An antibody Fv against a Rhodobacterales helix-turn-helix regulator

The starting design was an antibody Fv modelled against a helix-turn-helix transcriptional regulator from Rhodobacterales, with VH lying over a target helix and VL along the loop that follows it. All structures were predicted, and every binding outcome was computed from them rather than measured.

Target sequence: MGKNEQPLTEAIADCALISERELAMRWRCTTRTLQRWRAEDYGPHFLRLGGSIRYRLSDIVEYENRHRASPVSR

Starting design: VH: QVQLQQSGAELVRPGASVTLSCKASGYTYDDYRIHWVKQTPVHGLEWIGTIIFIFGSAAYNQKFKGKAILTAGKSSSTAYMELRSLTSEDSAVYYCTGVENGKYYWGQGTLVTVSA VL: DVVMTQTPLSLPVSLGDQASISCRSSQSVVYSGGDTFLHWYLQKPGQSPNLLIYKVSNRASGVPDRFSGSGSGTDFTLKISRVEAEDLGVYFCSQRDQGEITFGGGTKLEIK

This is the structural model for those sequences.
Amino acid sequence: MGKNEQPLTEAIADCALISERELAMRWRCTTRTLQRWRAEDYGPHFLRLGGSIRYRLSDIVEYENRHRASPVSR
Amino acid sequence: QVQLQQSGAELVRPGASVTLSCKASGYTYDDYRIHWVKQTPVHGLEWIGTIIFIFGSAAYNQKFKGKAILTAGKSSSTAYMELRSLTSEDSAVYYCTGVENGKYYWGQGTLVTVSA
Amino acid sequence: DVVMTQTPLSLPVSLGDQASISCRSSQSVVYSGGDTFLHWYLQKPGQSPNLLIYKVSNRASGVPDRFSGSGSGTDFTLKISRVEAEDLGVYFCSQRDQGEITFGGGTKLEIK
């Protein structure tokens, strides 16, 4: 039981859902930028839940790791 | 209308570096990306990486990390790709490409020839 | 990584023939929101690639209706109902995922 703490912690983080507004705040961009990017095959994978856009934290982190350079604060 | 104008052909020696440019005009928003693509007869079309002007950040195909360095000049609306430590395997046509409102735009291509 | 496999590599045809080009992915390319960013390009001799079909089946502006795309999951097809001389060149499929682009190896459409 205790030997699975790291996988359980990762599973909990994988379940965290981030709103479009929260991702825009994290990256210091606008929600309009995120909307354009989704329409143009760019950005993290996302979920469409009841008309709302949500991102799994794990998908955001995976995307950030692929792009290494964080969004520039400007 | 978006246009992507690429720099002219390069003839370079092995071991040197070269920087290619791609001037973007006609974009409505500044959050666009420019992708770089290599074309050879042997490997066809290969994605090298993508530069995001608003963030000044780039993502790379793992195969091209260390070979290519992508940068952007925001005031000139120009994307740059430096190719380092050139070998004959780097001889290719290099394209820049982008998208806006579901339309895909390609530069005219830049021929790089690496010859001893 | 996604691998895109096109067949055939060369497709000789007579003008007026129907042509069919296959593109297969190593894994499903249906992504977030159900979109599939599978595109088809034509590269005519001496030119850069030009978009023909986007998102599996949508013709780009100015593309004749003799071009059609279909498929799902891992199997995709481009069809040309009546080949014309201006259709000759190399056809590429591509998929996009989070800005990463993978291309098929190309299919050369040529006259017998």

Numbering runs sequentially along each chain, and binder residues are marked VH or VL. VH Asp31 formed a salt bridge with target Arg36, while CDR-H2 covered target Trp37 and Tyr42. CDR-L3 paired its backbone with that of target Asp41 and reached target His45, Tyr63 and Arg66. Each variant was made from, and compared with, the best design so far, called the parent.

The first variant combined VL His39→Tyr and VL Lys55→Trp. The histidine had no stable target contact, and the lysine only grazed target Ala39. The variant was predicted to bind more weakly than the parent. VL Tyr39 and VH Tyr104 both gained hydrogen bonds to target Asp41, while the tryptophan still only brushed Ala39. These contacts did not explain the loss.

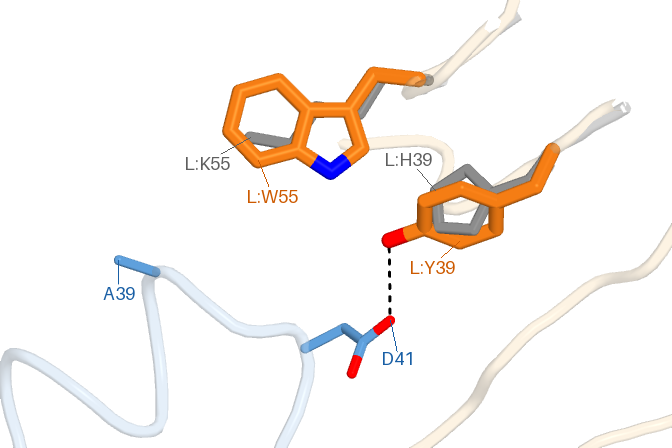
VL His39→Tyr and Lys55→Trp near target Ala39 and Asp41, with old side chains in gray, new ones in orange and target residues in blue. Each close-up shows one of several predicted models, with close polar atoms joined by dashes; some don't hold up in repeat predictions, and the text doesn't count them.

VH His35→Phe replaced a CDR-H1 residue that made no lasting contact with the target. The computed call was essentially unchanged binding, and the parent was retained. The phenylalanine made no lasting contact either, so a more hydrophobic ring probably had nothing to act on.

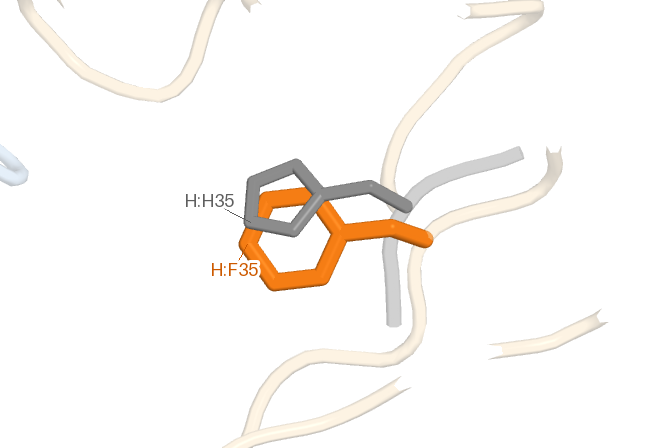
VH His35→Phe, with no target residue close enough to be drawn.

VH Phe55→Pro, VL Ser32→Leu and VL Arg96→Ala came together. The phenylalanine had rested on target Trp37, the serine had hydrogen-bonded to the backbone of target Phe46, and the arginine had formed a salt bridge with target Asp41. The set appeared in the model to disfavor binding. Proline lost touch with the target, leucine met target Leu47, and alanine still touched Asp41 but could not pair with its charge. Any of these changes could have contributed.

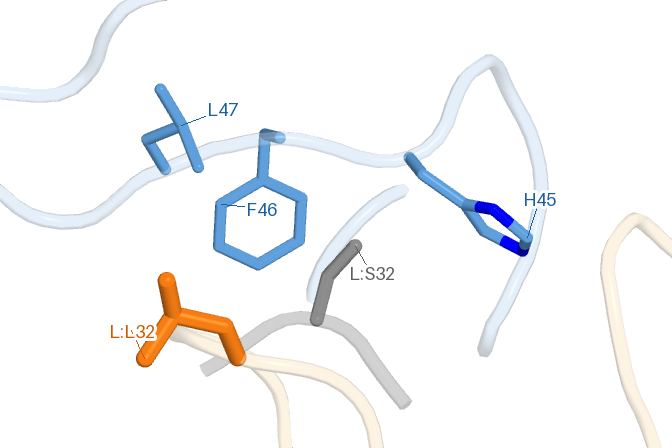
VL Ser32→Leu beside target His45, Phe46 and Leu47.

In the next variant, VH Ile52→Leu altered a residue lying against target Trp37 and Tyr42, and VH Lys103→Glu reversed a CDR-H3 charge that had no regular partner on the target. The variant gained predicted affinity and became the parent. Leucine kept both aromatic neighbors, VH Ile54 joined in on Trp37, and the glutamate made no steady contact. A different branching may have fitted the rings better, although the charge reversal could also have mattered.

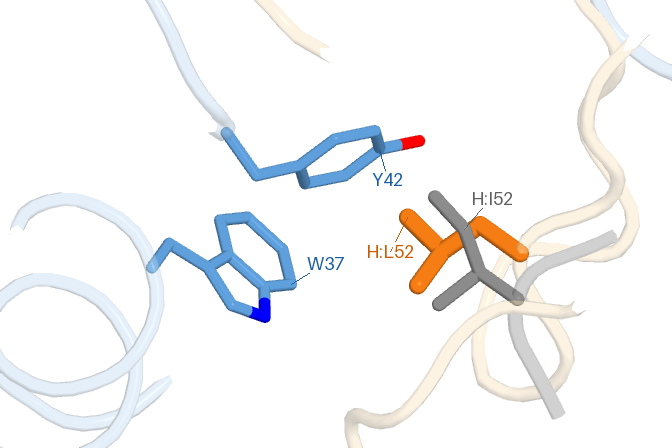
VH Ile52→Leu with target Trp37 and Tyr42.

VH Arg33→Pro was paired with VL Tyr31→Gly. The arginine had touched target Tyr42 and formed a salt bridge with target Glu40; the tyrosine had contacted target Asp41, His45 and the Gly43 backbone. The modelled association was about as strong as the parent's, and neither substitution was kept. Proline still met Tyr42, glycine lost contact, and VH Tyr104 gained a hydrogen bond to Glu40. The lost interactions seemed dispensable or compensated.

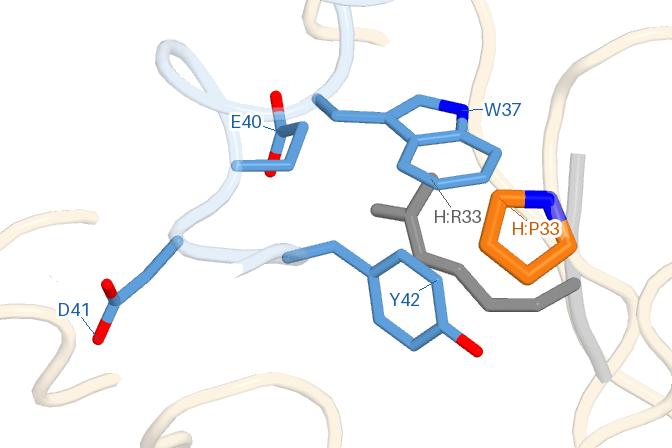
VH Arg33→Pro among target Trp37, Glu40, Asp41 and Tyr42.

Three tryptophans entered as VH Asp31→Trp, Ser57→Trp and Ala58→Trp. Besides its salt bridge to target Arg36, the aspartate had hydrogen-bonded to target Thr33 and, through a backbone group, Trp37. The serine had skimmed target residues 67 to 70, and the alanine had paired backbones with target Arg68. Predicted affinity worsened sharply. All three rings found surfaces, including target Cys29, Trp27 and Pro71 respectively, but the polar bonds at VH position 31 vanished. Extra bulk apparently could not replace them.

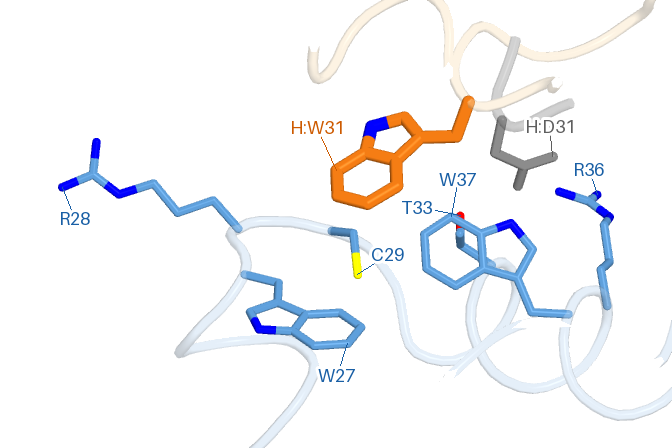
VH Asp31→Trp with target Trp27, Arg28, Cys29, Thr33, Arg36 and Trp37.

VH Leu52→Tyr alone changed the aliphatic residue against target Trp37 and Tyr42. This variant was expected to bind more weakly than the parent. Tyrosine kept Trp37 and hydrogen-bonded to target Tyr63 and His67, but left Tyr42, while VH Asp31 lost its packing against Trp37. The larger, rigid ring probably disturbed the local fit by more than its hydrogen bonds repaid.

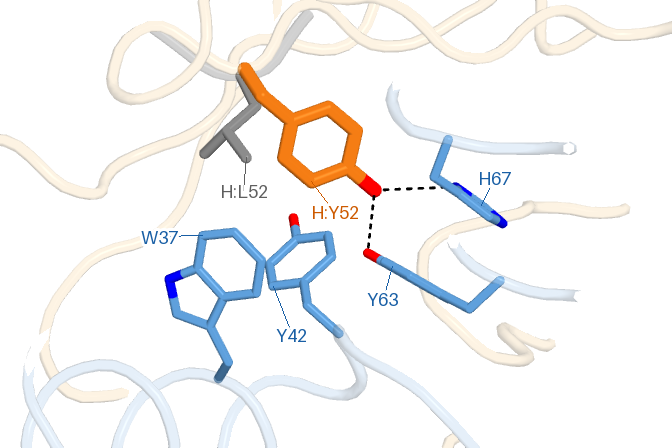
VH Leu52→Tyr with target Trp37, Tyr42, Tyr63 and His67.

VH Tyr29→Glu and VH Asp31→Asn changed two partners of target Arg36, one lying against it and the other pairing with its charge. The computed verdict was a steep fall in binding. The complex could not be modelled with confidence, so no new contacts could be assigned. Moving the negative charge along CDR-H1 while removing the ring may have cost both kinds of interaction.

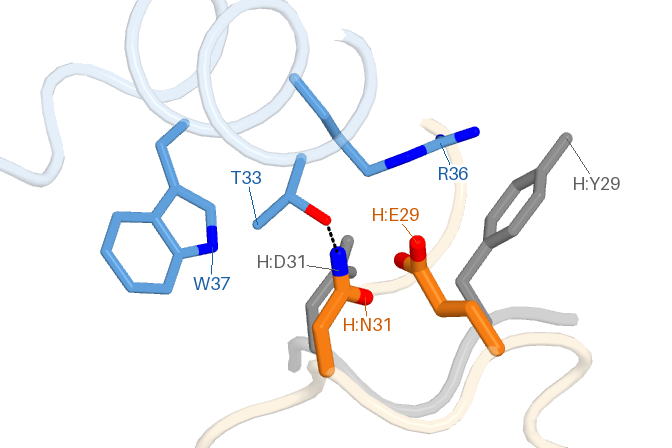
VH Asp31→Asn and Tyr29→Glu with target Thr33, Arg36 and Trp37.

VH Tyr29→Phe, Leu52→Phe and Ile54→Leu involved residues that had touched, respectively, target Arg36, the Trp37 and Tyr42 pair, and Trp37. Together they appeared to disfavor binding strongly in the prediction. The first and third kept their partners, but VH Phe52 exchanged Trp37 for target His67, and VL Gln98 lost its backbone pairing with target Asp41. This again suggested a poor fit for a ring at VH position 52, without isolating it.

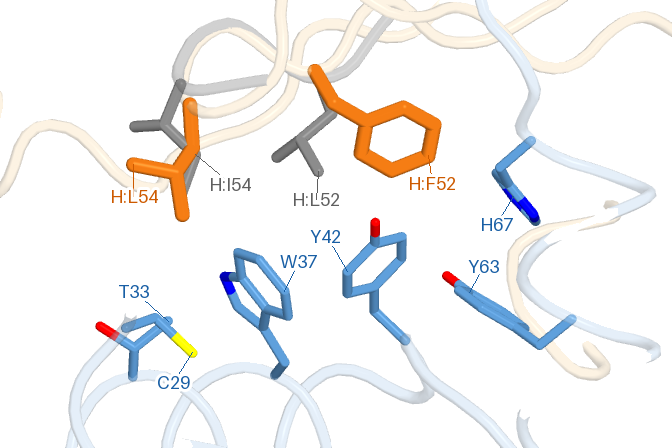
VH Leu52→Phe and Ile54→Leu with target Cys29, Thr33, Trp37, Tyr42, Tyr63 and His67.

VH Arg33→Pro returned, now with VH Phe53→Met and VL Asp35→Asn. Of the old residues, only the arginine had steady target contacts, at Glu40 and Tyr42. The variant gained modelled affinity and became the parent, carrying all three forward. Proline and VH His35 both lay against Tyr42, and VH Leu52 turned from it toward target Tyr63 and His67. The methionine and asparagine had no stable contacts. Repacking around Tyr42 may have helped, but proline's earlier combination had been neutral, so no single substitution could be credited.

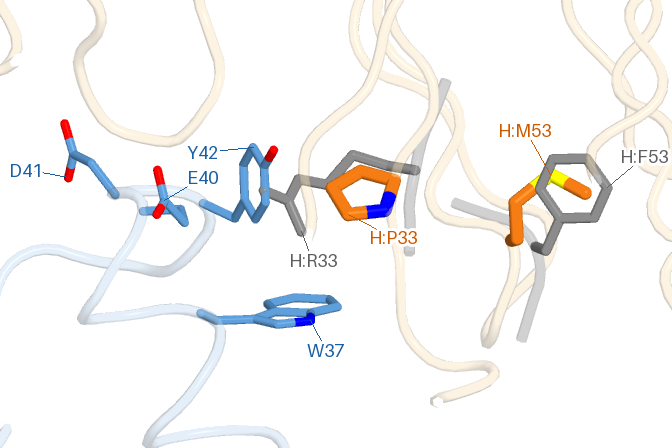
VH Arg33→Pro and Phe53→Met with target Trp37, Glu40, Asp41 and Tyr42.

VH Ala58→Gln was combined with VL Arg96→Val. The alanine had paired backbones with target Arg68; the arginine by now touched target Tyr42 and held target Glu40 by a salt bridge and a hydrogen bond. The predicted association was much weaker than the parent's. Glutamine preserved the backbone pairing, but valine merely touched target Asp41. The Fv shifted, and VH Asp31 lost target Thr33 and Arg36. Removing the arginine plausibly loosened the whole arrangement, though the glutamine was not excluded as a cause.

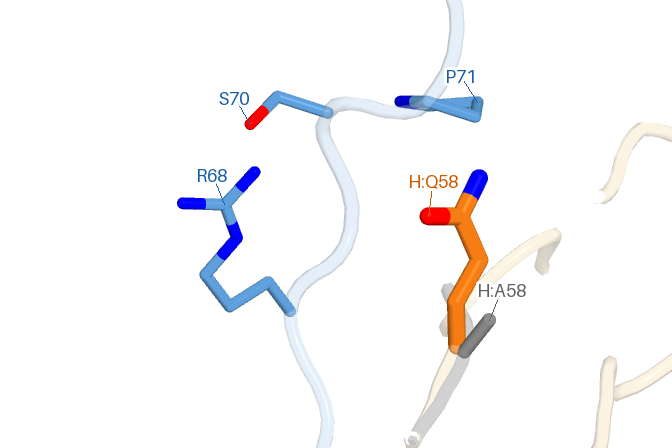
VH Ala58→Gln near target Arg68, Ser70 and Pro71.

VH His35→Phe was tried again, in a parent whose histidine lay against target Tyr42. Computed affinity improved, and the variant became the parent. Phenylalanine kept that contact, and VH Val99 gained a backbone hydrogen bond to Tyr42. The formerly neutral substitution probably paid off because the intervening changes had given its nonpolar ring an aromatic partner.

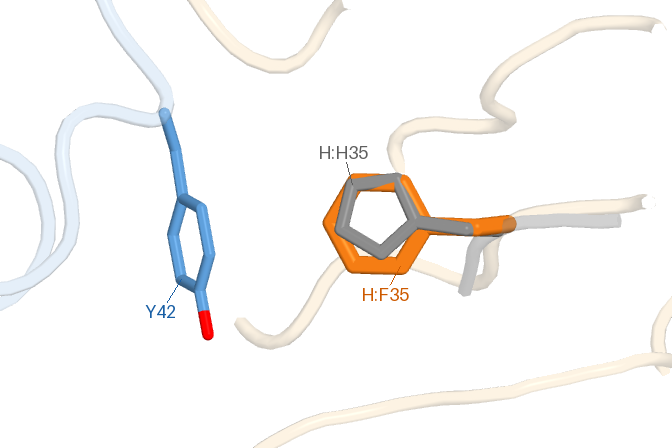
VH His35→Phe against target Tyr42.

VL Ser32→Gly removed a side chain that touched target Phe46 and hydrogen-bonded to its backbone. Binding was predicted to be on par with the parent, which was retained. Glycine scarcely reached Phe46, suggesting that this hydrogen bond was worth little, perhaps because water could replace it.

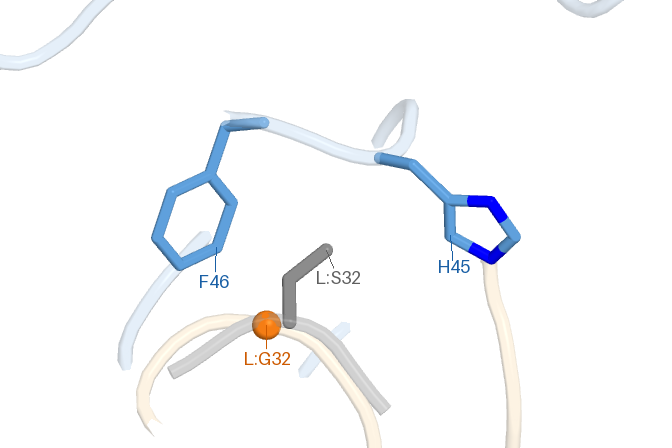
VL Ser32→Gly beside target His45 and Phe46.

VL Gly99→Phe placed a ring where CDR-L3 paired its backbone with target Asp41. The computed call was a large drop in binding. Phenylalanine reached target Tyr63, Arg66 and His67, but its backbone pairing was lost, as was the hydrogen bond from VH Val99 to target Tyr42. Glycine's small size and flexibility had probably allowed the close approach.

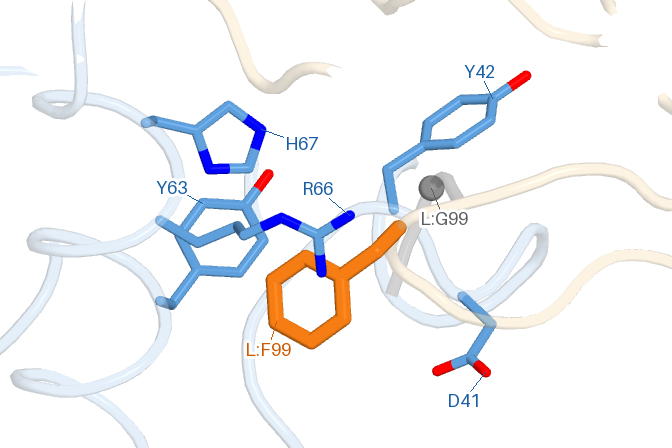
VL Gly99→Phe with target Asp41, Tyr42, Tyr63, Arg66 and His67.

VH Ile54→Trp, VH Ala58→Lys and VL Phe37→Tyr enlarged three residues. The isoleucine had rested on target Trp37, the alanine had grazed target residues 66 to 68, and the phenylalanine had covered target Ala39, Glu40 and Asp41. Taken together, they appeared in the model to weigh heavily against binding. No reliable binding arrangement emerged. Crowding was a possible cause, but it could not be traced to one site.

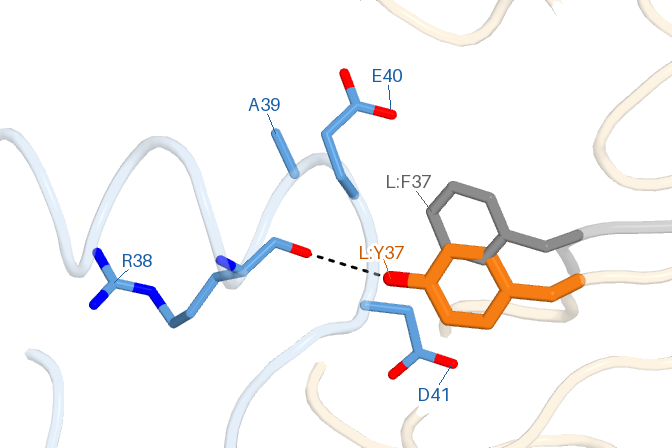
VL Phe37→Tyr with target Arg38, Ala39, Glu40 and Asp41.

The best design overall was the second VH His35→Phe variant, which also carried VH Arg33→Pro, Ile52→Leu, Phe53→Met and Lys103→Glu, and VL Asp35→Asn. It was predicted to bind far better than the starting design, with a confidently modelled interface.

Final design: VH: QVQLQQSGAELVRPGASVTLSCKASGYTYDDYPIFWVKQTPVHGLEWIGTILMIFGSAAYNQKFKGKAILTAGKSSSTAYMELRSLTSEDSAVYYCTGVENGEYYWGQGTLVTVSA VL: DVVMTQTPLSLPVSLGDQASISCRSSQSVVYSGGNTFLHWYLQKPGQSPNLLIYKVSNRASGVPDRFSGSGSGTDFTLKISRVEAEDLGVYFCSQRDQGEITFGGGTKLEIK

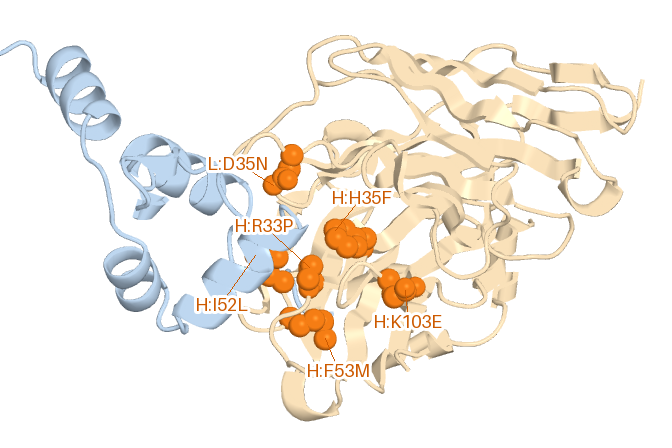
The final complex, with the target in pale blue, the binder in pale orange and side chains that differ from the start as orange spheres.

The predictions favored moderate hydrophobic packing around the target's aromatic residues: VH Leu52, Ile54 and Phe55 on target Trp37, and VH Phe35, with Pro33 alongside, on target Tyr42. They also favored keeping the polar partners, namely acidic VH Asp31 at target Thr33 and Arg36, basic VL Arg96 at target Glu40, and VL Gly99 against the backbone of target Asp41. The evidence for the two charged residues came only from combined substitutions, and the VL Ser32 side chain seemed optional.

The predictions disfavored aromatic rings at VH position 52 and VL position 99, and every combination that enlarged VH Ala58 fared poorly. On this target, they favored a snug fit that preserved the charge pairs and backbone hydrogen bonds over larger side chains that simply touched more surface.